The binder covers a surface formed mainly by a helix and a neighboring exposed strand on its target, a periplasmic immunogenic protein from Eubacteriales.

Target sequence: MQYMNMNTIREKGQLSMNGVGTVRVKADLALLTVGVTTSNPDVQVAQVENSNTVNAIIISLTDYGIPKENINAYDVSINKKYDNISNELIAYEITTTLRIEITNIKNLGDIYSLAIENGANSNINISFTVSDTAPHYKDALLAATQDALDKGALIAKNLGIKLRPLPESIFENSTSIYSVSKRDVGYASSPYLSSGDLIVTAQVTVVFNTYI

Starting 64-residue minibinder: MLSLNINFSKVSDDPEERLEQIEQAIELAEFFGLYDEESLKAWEKRFPNDKFIRGLLELLREAE

Predicted starting complex, target first:
């Protein structure tokens, strides 16, 4: 049911503006992913060996000073291995994935060495990221909103139309976080690239009510 | 929480991707203590069958 009286006027025109905000942030966290694969004709033996190896890695890392809550074992899989010639089942392979959160990134090489020396043998991956994205996304979101507001005002002025002071709606569209490579640095005109720089992006859509 | 994702177990044959991998390897060199050929040889001797280290060292040597 719509209100139709002398004190309520429906807006006829709308102007929709997309806004983009970006914040550059240094990475403060490295994520090391390593895998432990064990193999045996007896699946139970492969599983016990896997558990023992995973535990040895965790102990070595905690003795090094990594908090246990920064080490997570997950994604256990079991695969069958067959002889290439006879095509007979010859072993079961158990793979456990470890994810290690590294707050002191300078220790990455030492931590990698400890993991490999204690039995990590597969699925090696290193990622750099930010431990707390919320404040950076908040800043990007405010910048995106202001970008849409500024563009809306500019377009309205050029067209000779007026905007109501308050937007009709603001939509929060999406966010993305990615690292900046040396090739991507040129948009800021800076010759310097920090290896840990990340871009936090927010996108909004602002809908204005317009009138003449 | 995704960021730069580095896996050197397979070094790319594509020139553009390989250039990116070289840049990543240079960035990692500091954190692995890879400052000169002596340090590269020490890591190679310590982990001769590690595919990630092999790829990392290959990329760093190419960057010279």
């Amino acid at each position: 049911m719509q209100y139709m009286n002398m004190n309520t006027i429906r807006e006829k025109g709308q102007l929709s503006m997309n806004g983009v905000g970006t914040v550059r942030v240094k990475a403060d966290l490295a994520l090391l992913t390593v895998g432990v694969t064990t193999s045996n004709p007896d699946v139970q033996v492969a599983q016990v060996e896997n558990s023992n190896t995973v535990n040895a890695i965790i102990i070595s890392l905690t003795d090094y000073g990594i908090p246990k809550e920064n080490i997570n074992a997950y994604d256990v899989s079991i695969n069958k291995k067959y002889d290439n010639i006879s095509n007979e089942l010859i072993a079961y392979e158990i793979t456990t994935t470890l994810r290690i959160e590294i707050t002191n990134i300078k220790n990455l090489g030492d931590i990698y060495s400890l993991a490999i020396e204690n039995g990590a043998n597969s699925n090696i991956n290193i990622s750099f990221t930010v431990s707390d994205t919320a404040p950076h996304y908040k800043d990007a979101l405010l910048a995106a909103t202001q970008d849409a507001l500024d563009k809306g005002a500019l377009i309205a002025k050029n067209l000779g139309i007026k905007l109501r002071p308050l937007p009709e709606s603001i939509f929060e569209n999406s966010t993305s976080i990615y690292s900046v490579s040396k090739r991507d640095v040129g948009y800021a005109s800076s010759p310097y690239l920090s290896s840990g720089d990340l871009i936090v992006t927010a996108q909004v859509t602002v809908v204005f009510n317009t009138y003449i | 929480m995704l960021s730069l994702n580095i896996n050197f177990s397979k070094v790319s044959d594509d020139p553009e991707e390989r250039l990116e991998q070289i840049e990543q390897a240079i960035e990692l060199a500091e954190f692995f203590g890879l400052y000169d050929e002596e340090s590269l040889k020490a890591w190679e001797k310590r982990f001769p069958n590690d595919k990630f280290i092999r790829g990392l060292l290959e990329l760093l040597r190419e960057a010279e």

All structures and binding outcomes here are computed, not measured. At the start, binder L4 and I6 pair through their backbones with target F128 and I126, while the binder's helices and loops meet the target helix from I105 to E117. Each mutant is compared with the parent sequence, meaning the best design so far.

Q: Would D50S be a predicted step backward for this binder?

A: Yes, predicted binding worsens sharply. Binder D50, in a loop, rests against target Y112 and hydrogen-bonds to it, whereas the mutant cannot be placed reliably. Shorter, uncharged serine probably cannot reproduce the carboxylate's geometry.

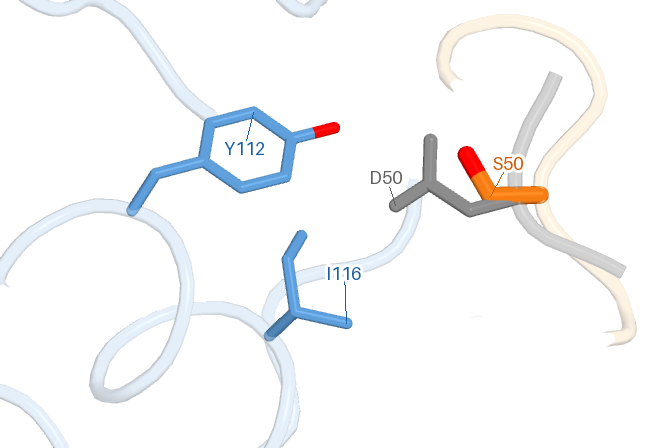
D50S overlaid on the parent's pose near target Y112 and I116, with old side chain gray, new orange and target residues blue. In every panel, a dashed line is a polar contact in that particular model; some don't hold up in repeat predictions, and the text doesn't count them.

Q: Is it correct to say that the M1F, R46Y mutant outperforms the parent sequence in predicted binding?

A: Incorrect; it underperforms badly. Binder M1 lies against target T129 and V130, and R46, in the second helix, forms a salt bridge with target E117. No dependable complex emerges. Tyrosine cannot supply that positive charge, but either change could be responsible.

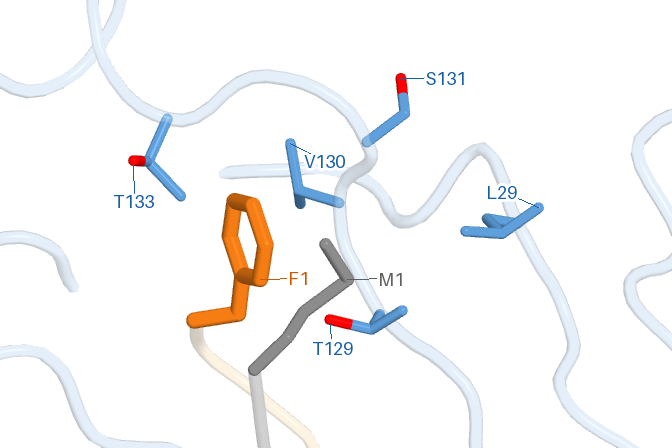
M1F near target T129, V130 and T133.

Q: Does I6W undermine the parent sequence's modelled binding?

A: No, it keeps pace. Tryptophan preserves the binder strand's backbone bond to target I126 and its contact with F128, but trades side-chain packing against I126 for S195. Binder L4 also reaches target G196. The large ring seems to fit without a net benefit.

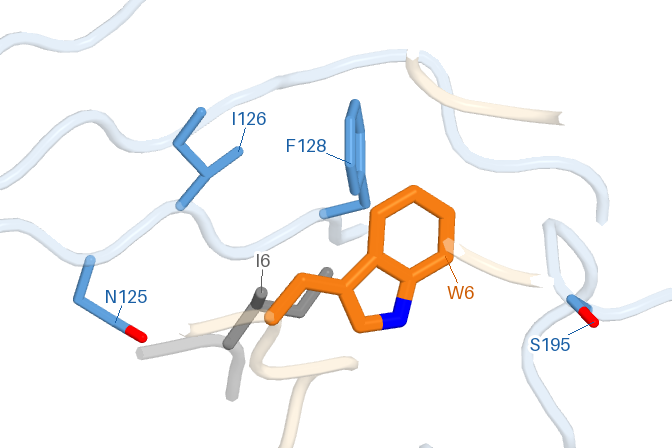
I6W beside target I126, F128 and S195.

Q: Would M1L with R46Y set predicted binding back?

A: Yes, by a long way. Leucine keeps the binder's first position hydrophobic, yet its placement on the target is again uncertain. The shared loss of the salt bridge to target E117 is the natural suspect, though R46Y is never tested alone.

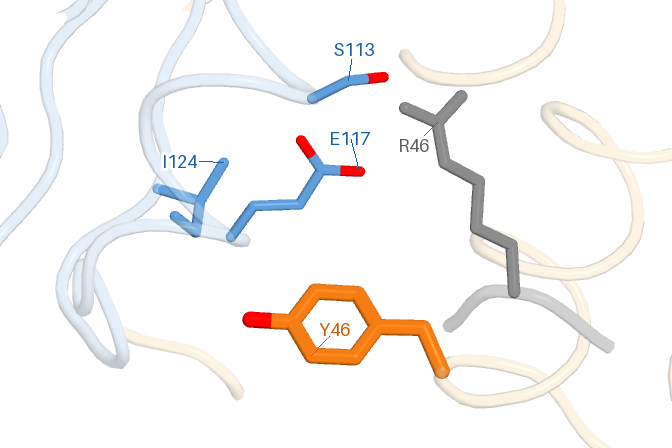
R46Y overlaid on the parent's pose near target S113 and E117.

Q: Is the I6F mutant predicted to outperform the parent sequence?

A: Yes, it outperforms it, and I6F is carried forward. Phenylalanine keeps the backbone bond to target I126 and the packing against I126 and F128, while binder L2 gains contact with target V130. The flat ring may fit these hydrophobic neighbors better, but its unchanged partners leave the gain largely unexplained.

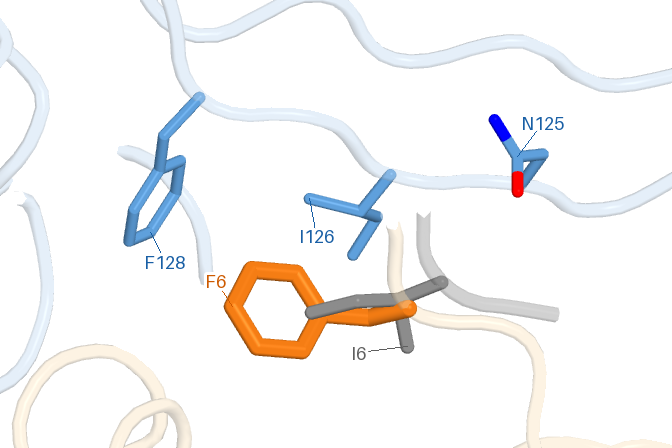
I6F beside target I126 and F128.

Q: Does F6K undermine the new parent sequence in the prediction?

A: No, it holds about level, so F6 stays. Lysine keeps the same backbone bond and neighbors, although packing lapses between binder L2 and target V130, and between binder D50 and target Y112. Its long carbon chain can apparently stand in for a ring, and backbone pairing may matter most here.

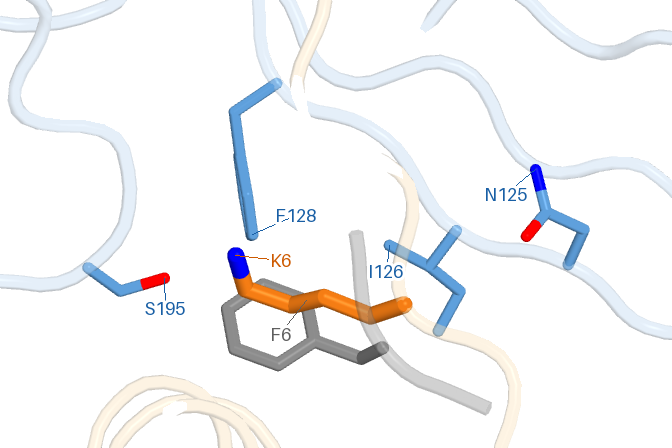
F6K beside target I126 and F128.

Q: Would F32M with I53D be a step backward in modelled binding?

A: Yes, a large one. Binder F32, in the first helix, nestles among target L108, G109, Y112 and I126, and I53, in the third, touches Y112. The mutant has no trustworthy bound arrangement. Losing a ring and putting charge at a hydrophobic contact could both hurt.

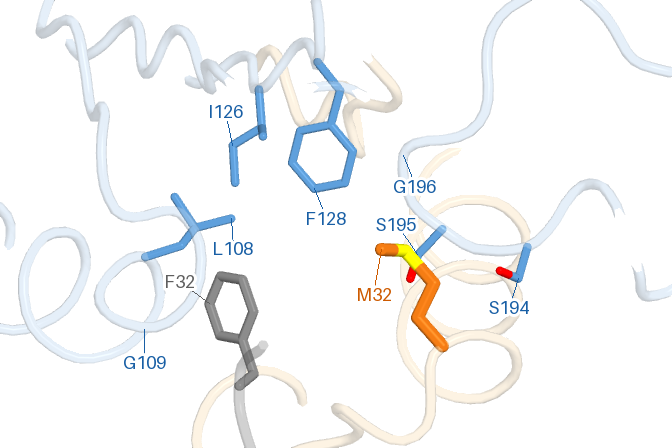
F32M overlaid on the parent's pose near target L108, G109 and I126.

Q: Is it correct that F32I beats the parent sequence in predicted binding?

A: Incorrect; it falls far short, with no reliable placement. This single change shows that hydrophobicity alone is insufficient at binder position 32. Branched isoleucine probably cannot span the space between the target's helix and strand as the ring does.

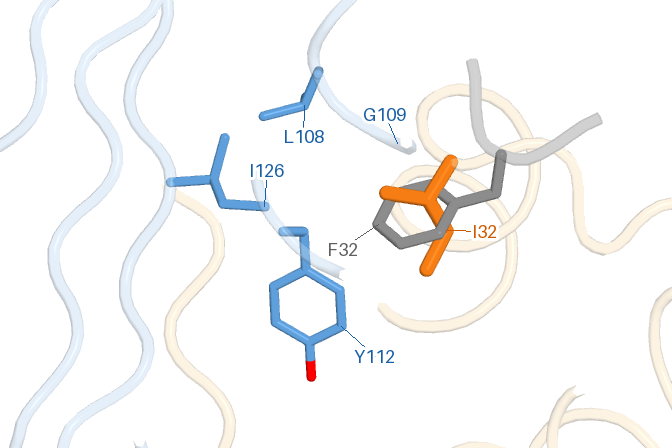
F32I among target L108, G109, Y112 and I126.

Q: Does L28V undermine the predicted interaction?

A: Yes, severely. Binder L28 reaches from the first helix to target I126 and F128, but with valine the docking becomes uncertain. Valine is shorter and less suited to helices, so it may leave a gap or unsettle the binder.

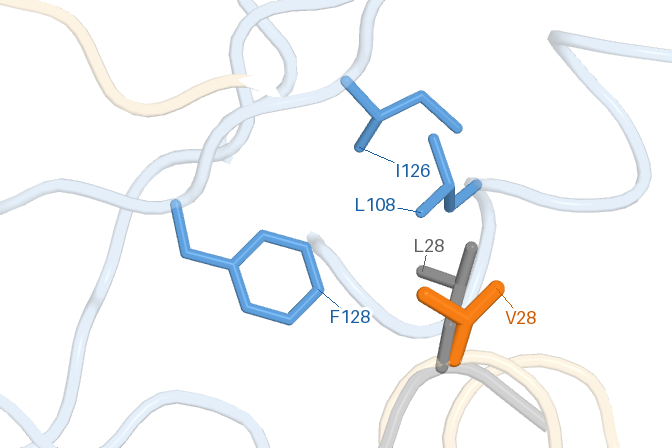
L28V overlaid on the parent's pose near target I126 and F128.

Q: Would L2I with F52I be a predicted step backward?

A: Yes, modelled binding worsens greatly. Binder L2 makes a backbone hydrogen bond to target T129 and touches V130 and L198. Binder F52, in the third helix, covers target Y112, I124 and I126. No convincing complex remains. Losing the broad ring is a plausible cause, but the changes are not separated.

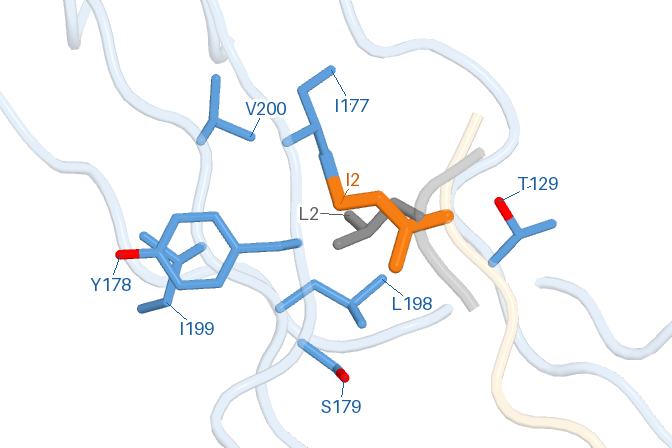
L2I near target T129, Y178 and L198.

Q: Does the S3F, N5H mutant outperform the parent sequence in the prediction?

A: No, it underperforms. Binder S3 and N5 only graze the target strand. F3 now lies against target L31, S127 and T129, and H5 hydrogen-bonds to target N125 and S127. These added contacts do not explain the decline.

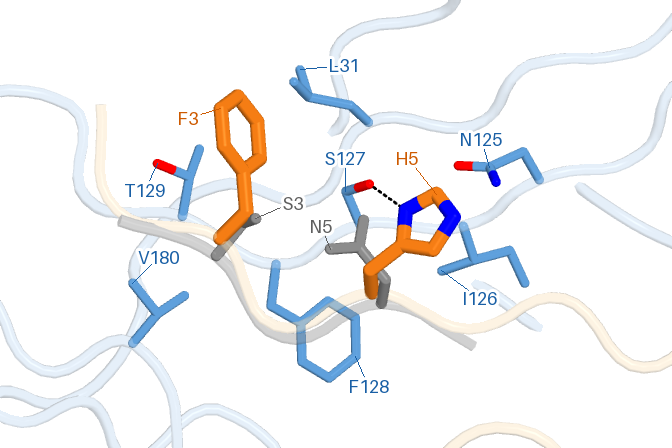
S3F and N5H near target L31, N125, S127 and T129.

Q: Does L2S with E27I undermine the parent sequence's predicted binding?

A: No, it builds on it, and both changes are carried forward. Small, polar S2 gives up leucine's contacts with target T129, V130 and L198 and meets Y178, while binder M1 gains target T133. In the first helix, E27 leans on target S195, whereas I27 only brushes F128, S194 and G196. A repositioned tail or less charge near F128 might help, but neither change can be credited alone.

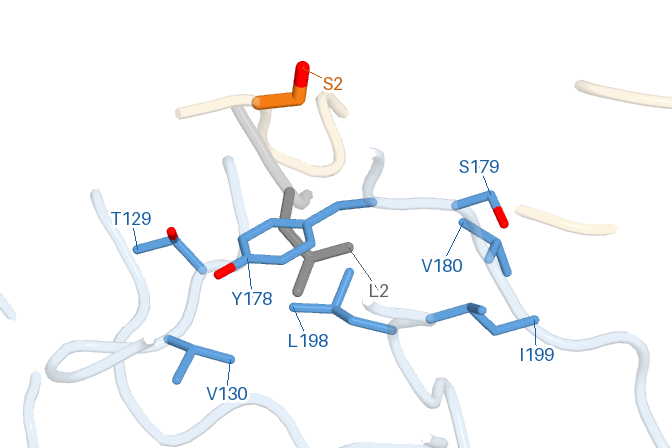
L2S near target T129, V130, Y178 and L198.

Q: Would L34F with Y35I be a step backward for predicted binding?

A: Yes, a steep one, leaving the binder's position unresolved. Binder L34 only skims target Y192, and Y35 has no lasting target contact, so the interface offers little explanation. This loop may help hold the binder's helices in place.

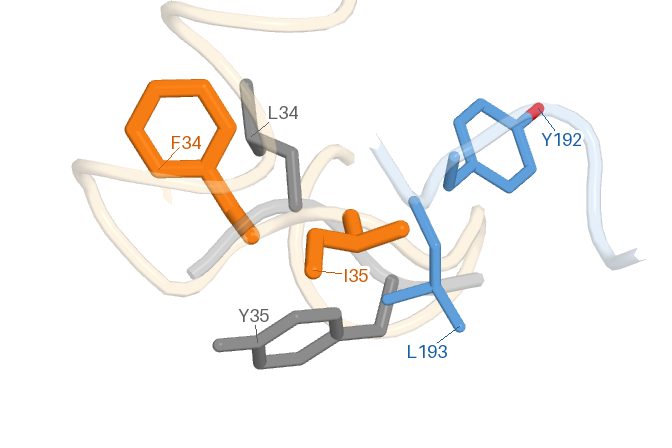
L34F and Y35I overlaid on the parent's pose near target Y192 and L193.

Q: Is it correct that the E23Q, F31I mutant is expected to outperform the parent sequence?

A: Incorrect; it trails far behind. Binder position 23 grazes target K182 either way. I31 keeps the phenylalanine's contacts with target I105, L108 and F128 and adds S195, but loses the backbone bond to G109. Packing of binder W43 against G109 and D50 against Y112 also disappears. The first helix may be seated differently, though E23Q could contribute.

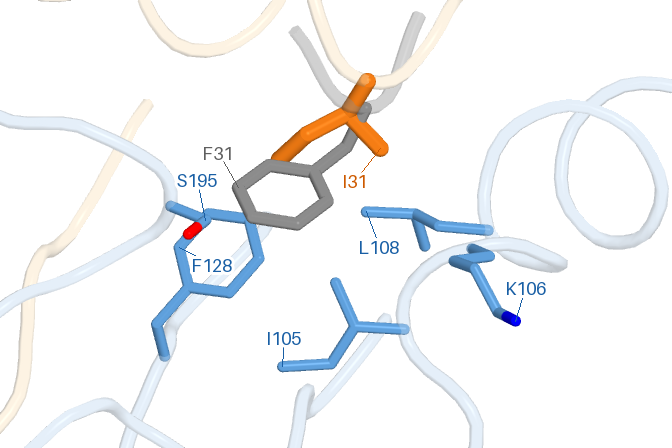
F31I near target I105, L108, F128 and S195.

Q: Does F32A with D50E undermine modelled binding?

A: Yes, drastically, and no credible complex is found. Alanine removes the binder ring that meets target L108, G109, Y112 and I126, while glutamate keeps the charge beside Y112 but lengthens its reach. Both positions have already proved sensitive to single changes, so either could account for this.

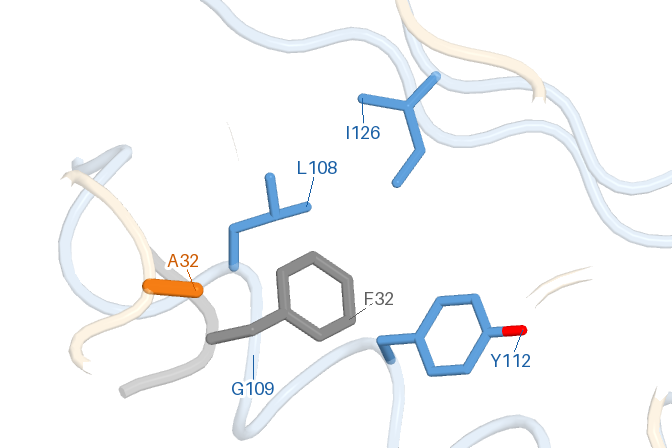
F32A overlaid on the parent's pose near target L108, G109, Y112 and I126.

Q: Would D36N with F47V be a predicted step backward?

A: Yes, a major one. Binder position 36 has no steady contact with the target before or after. The loop residue F47 spans target S113, I116 and E117, while valine reaches only I116. Reduced coverage is the likelier cause, although D36N could affect the fold.

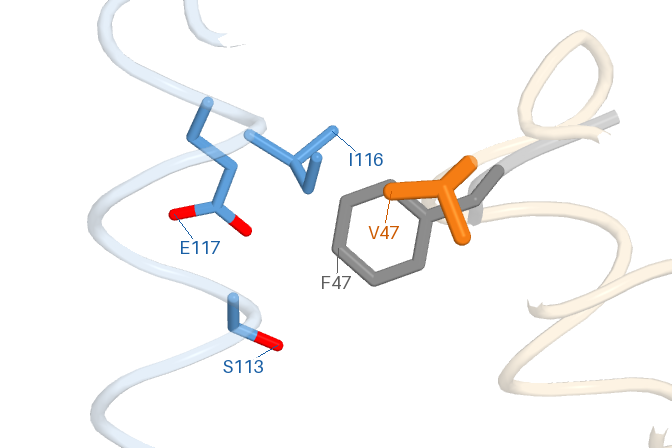
F47V beside target S113, I116 and E117.

The best design overall carries L2S, I6F and E27I, and is predicted to bind far better than the start, with a confidently modelled interface.

Final sequence: MSSLNFNFSKVSDDPEERLEQIEQAIILAEFFGLYDEESLKAWEKRFPNDKFIRGLLELLREAE

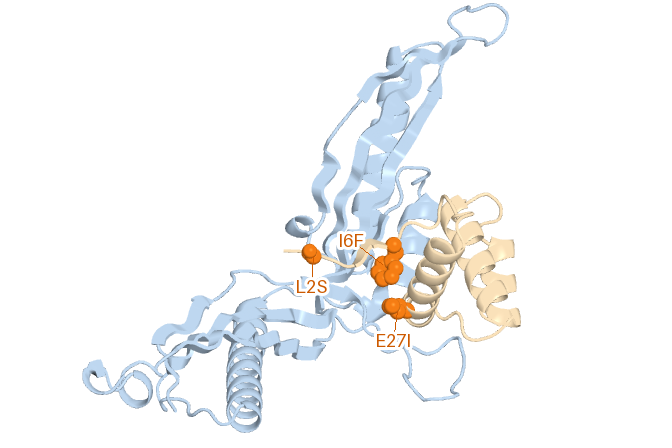
The final complex, with target pale blue, binder pale orange and side chains that differ from the start as orange spheres.

The predictions favor a binder that pairs its backbone with target F128 and I126 through positions 4 and 6, and covers the adjoining hydrophobic surface. Position 6 accepts varied side chains, with phenylalanine improving on isoleucine. Serine at 2 and isoleucine at 27 are favored as a pair.

Single changes give the clearest support for keeping binder L28 against target I126 and F128, F32 between the helix and strand, and D50 hydrogen-bonded to Y112. Paired changes suggest, less firmly, keeping aromatic rings at binder 31, 47 and 52, hydrophobic I53 against Y112, and positive R46 opposite target E117. The predictions discourage shrinking these hydrophobic side chains, swapping their rings for branched residues, altering the binder's L34 and Y35 together, or assuming that extra contacts mean tighter binding.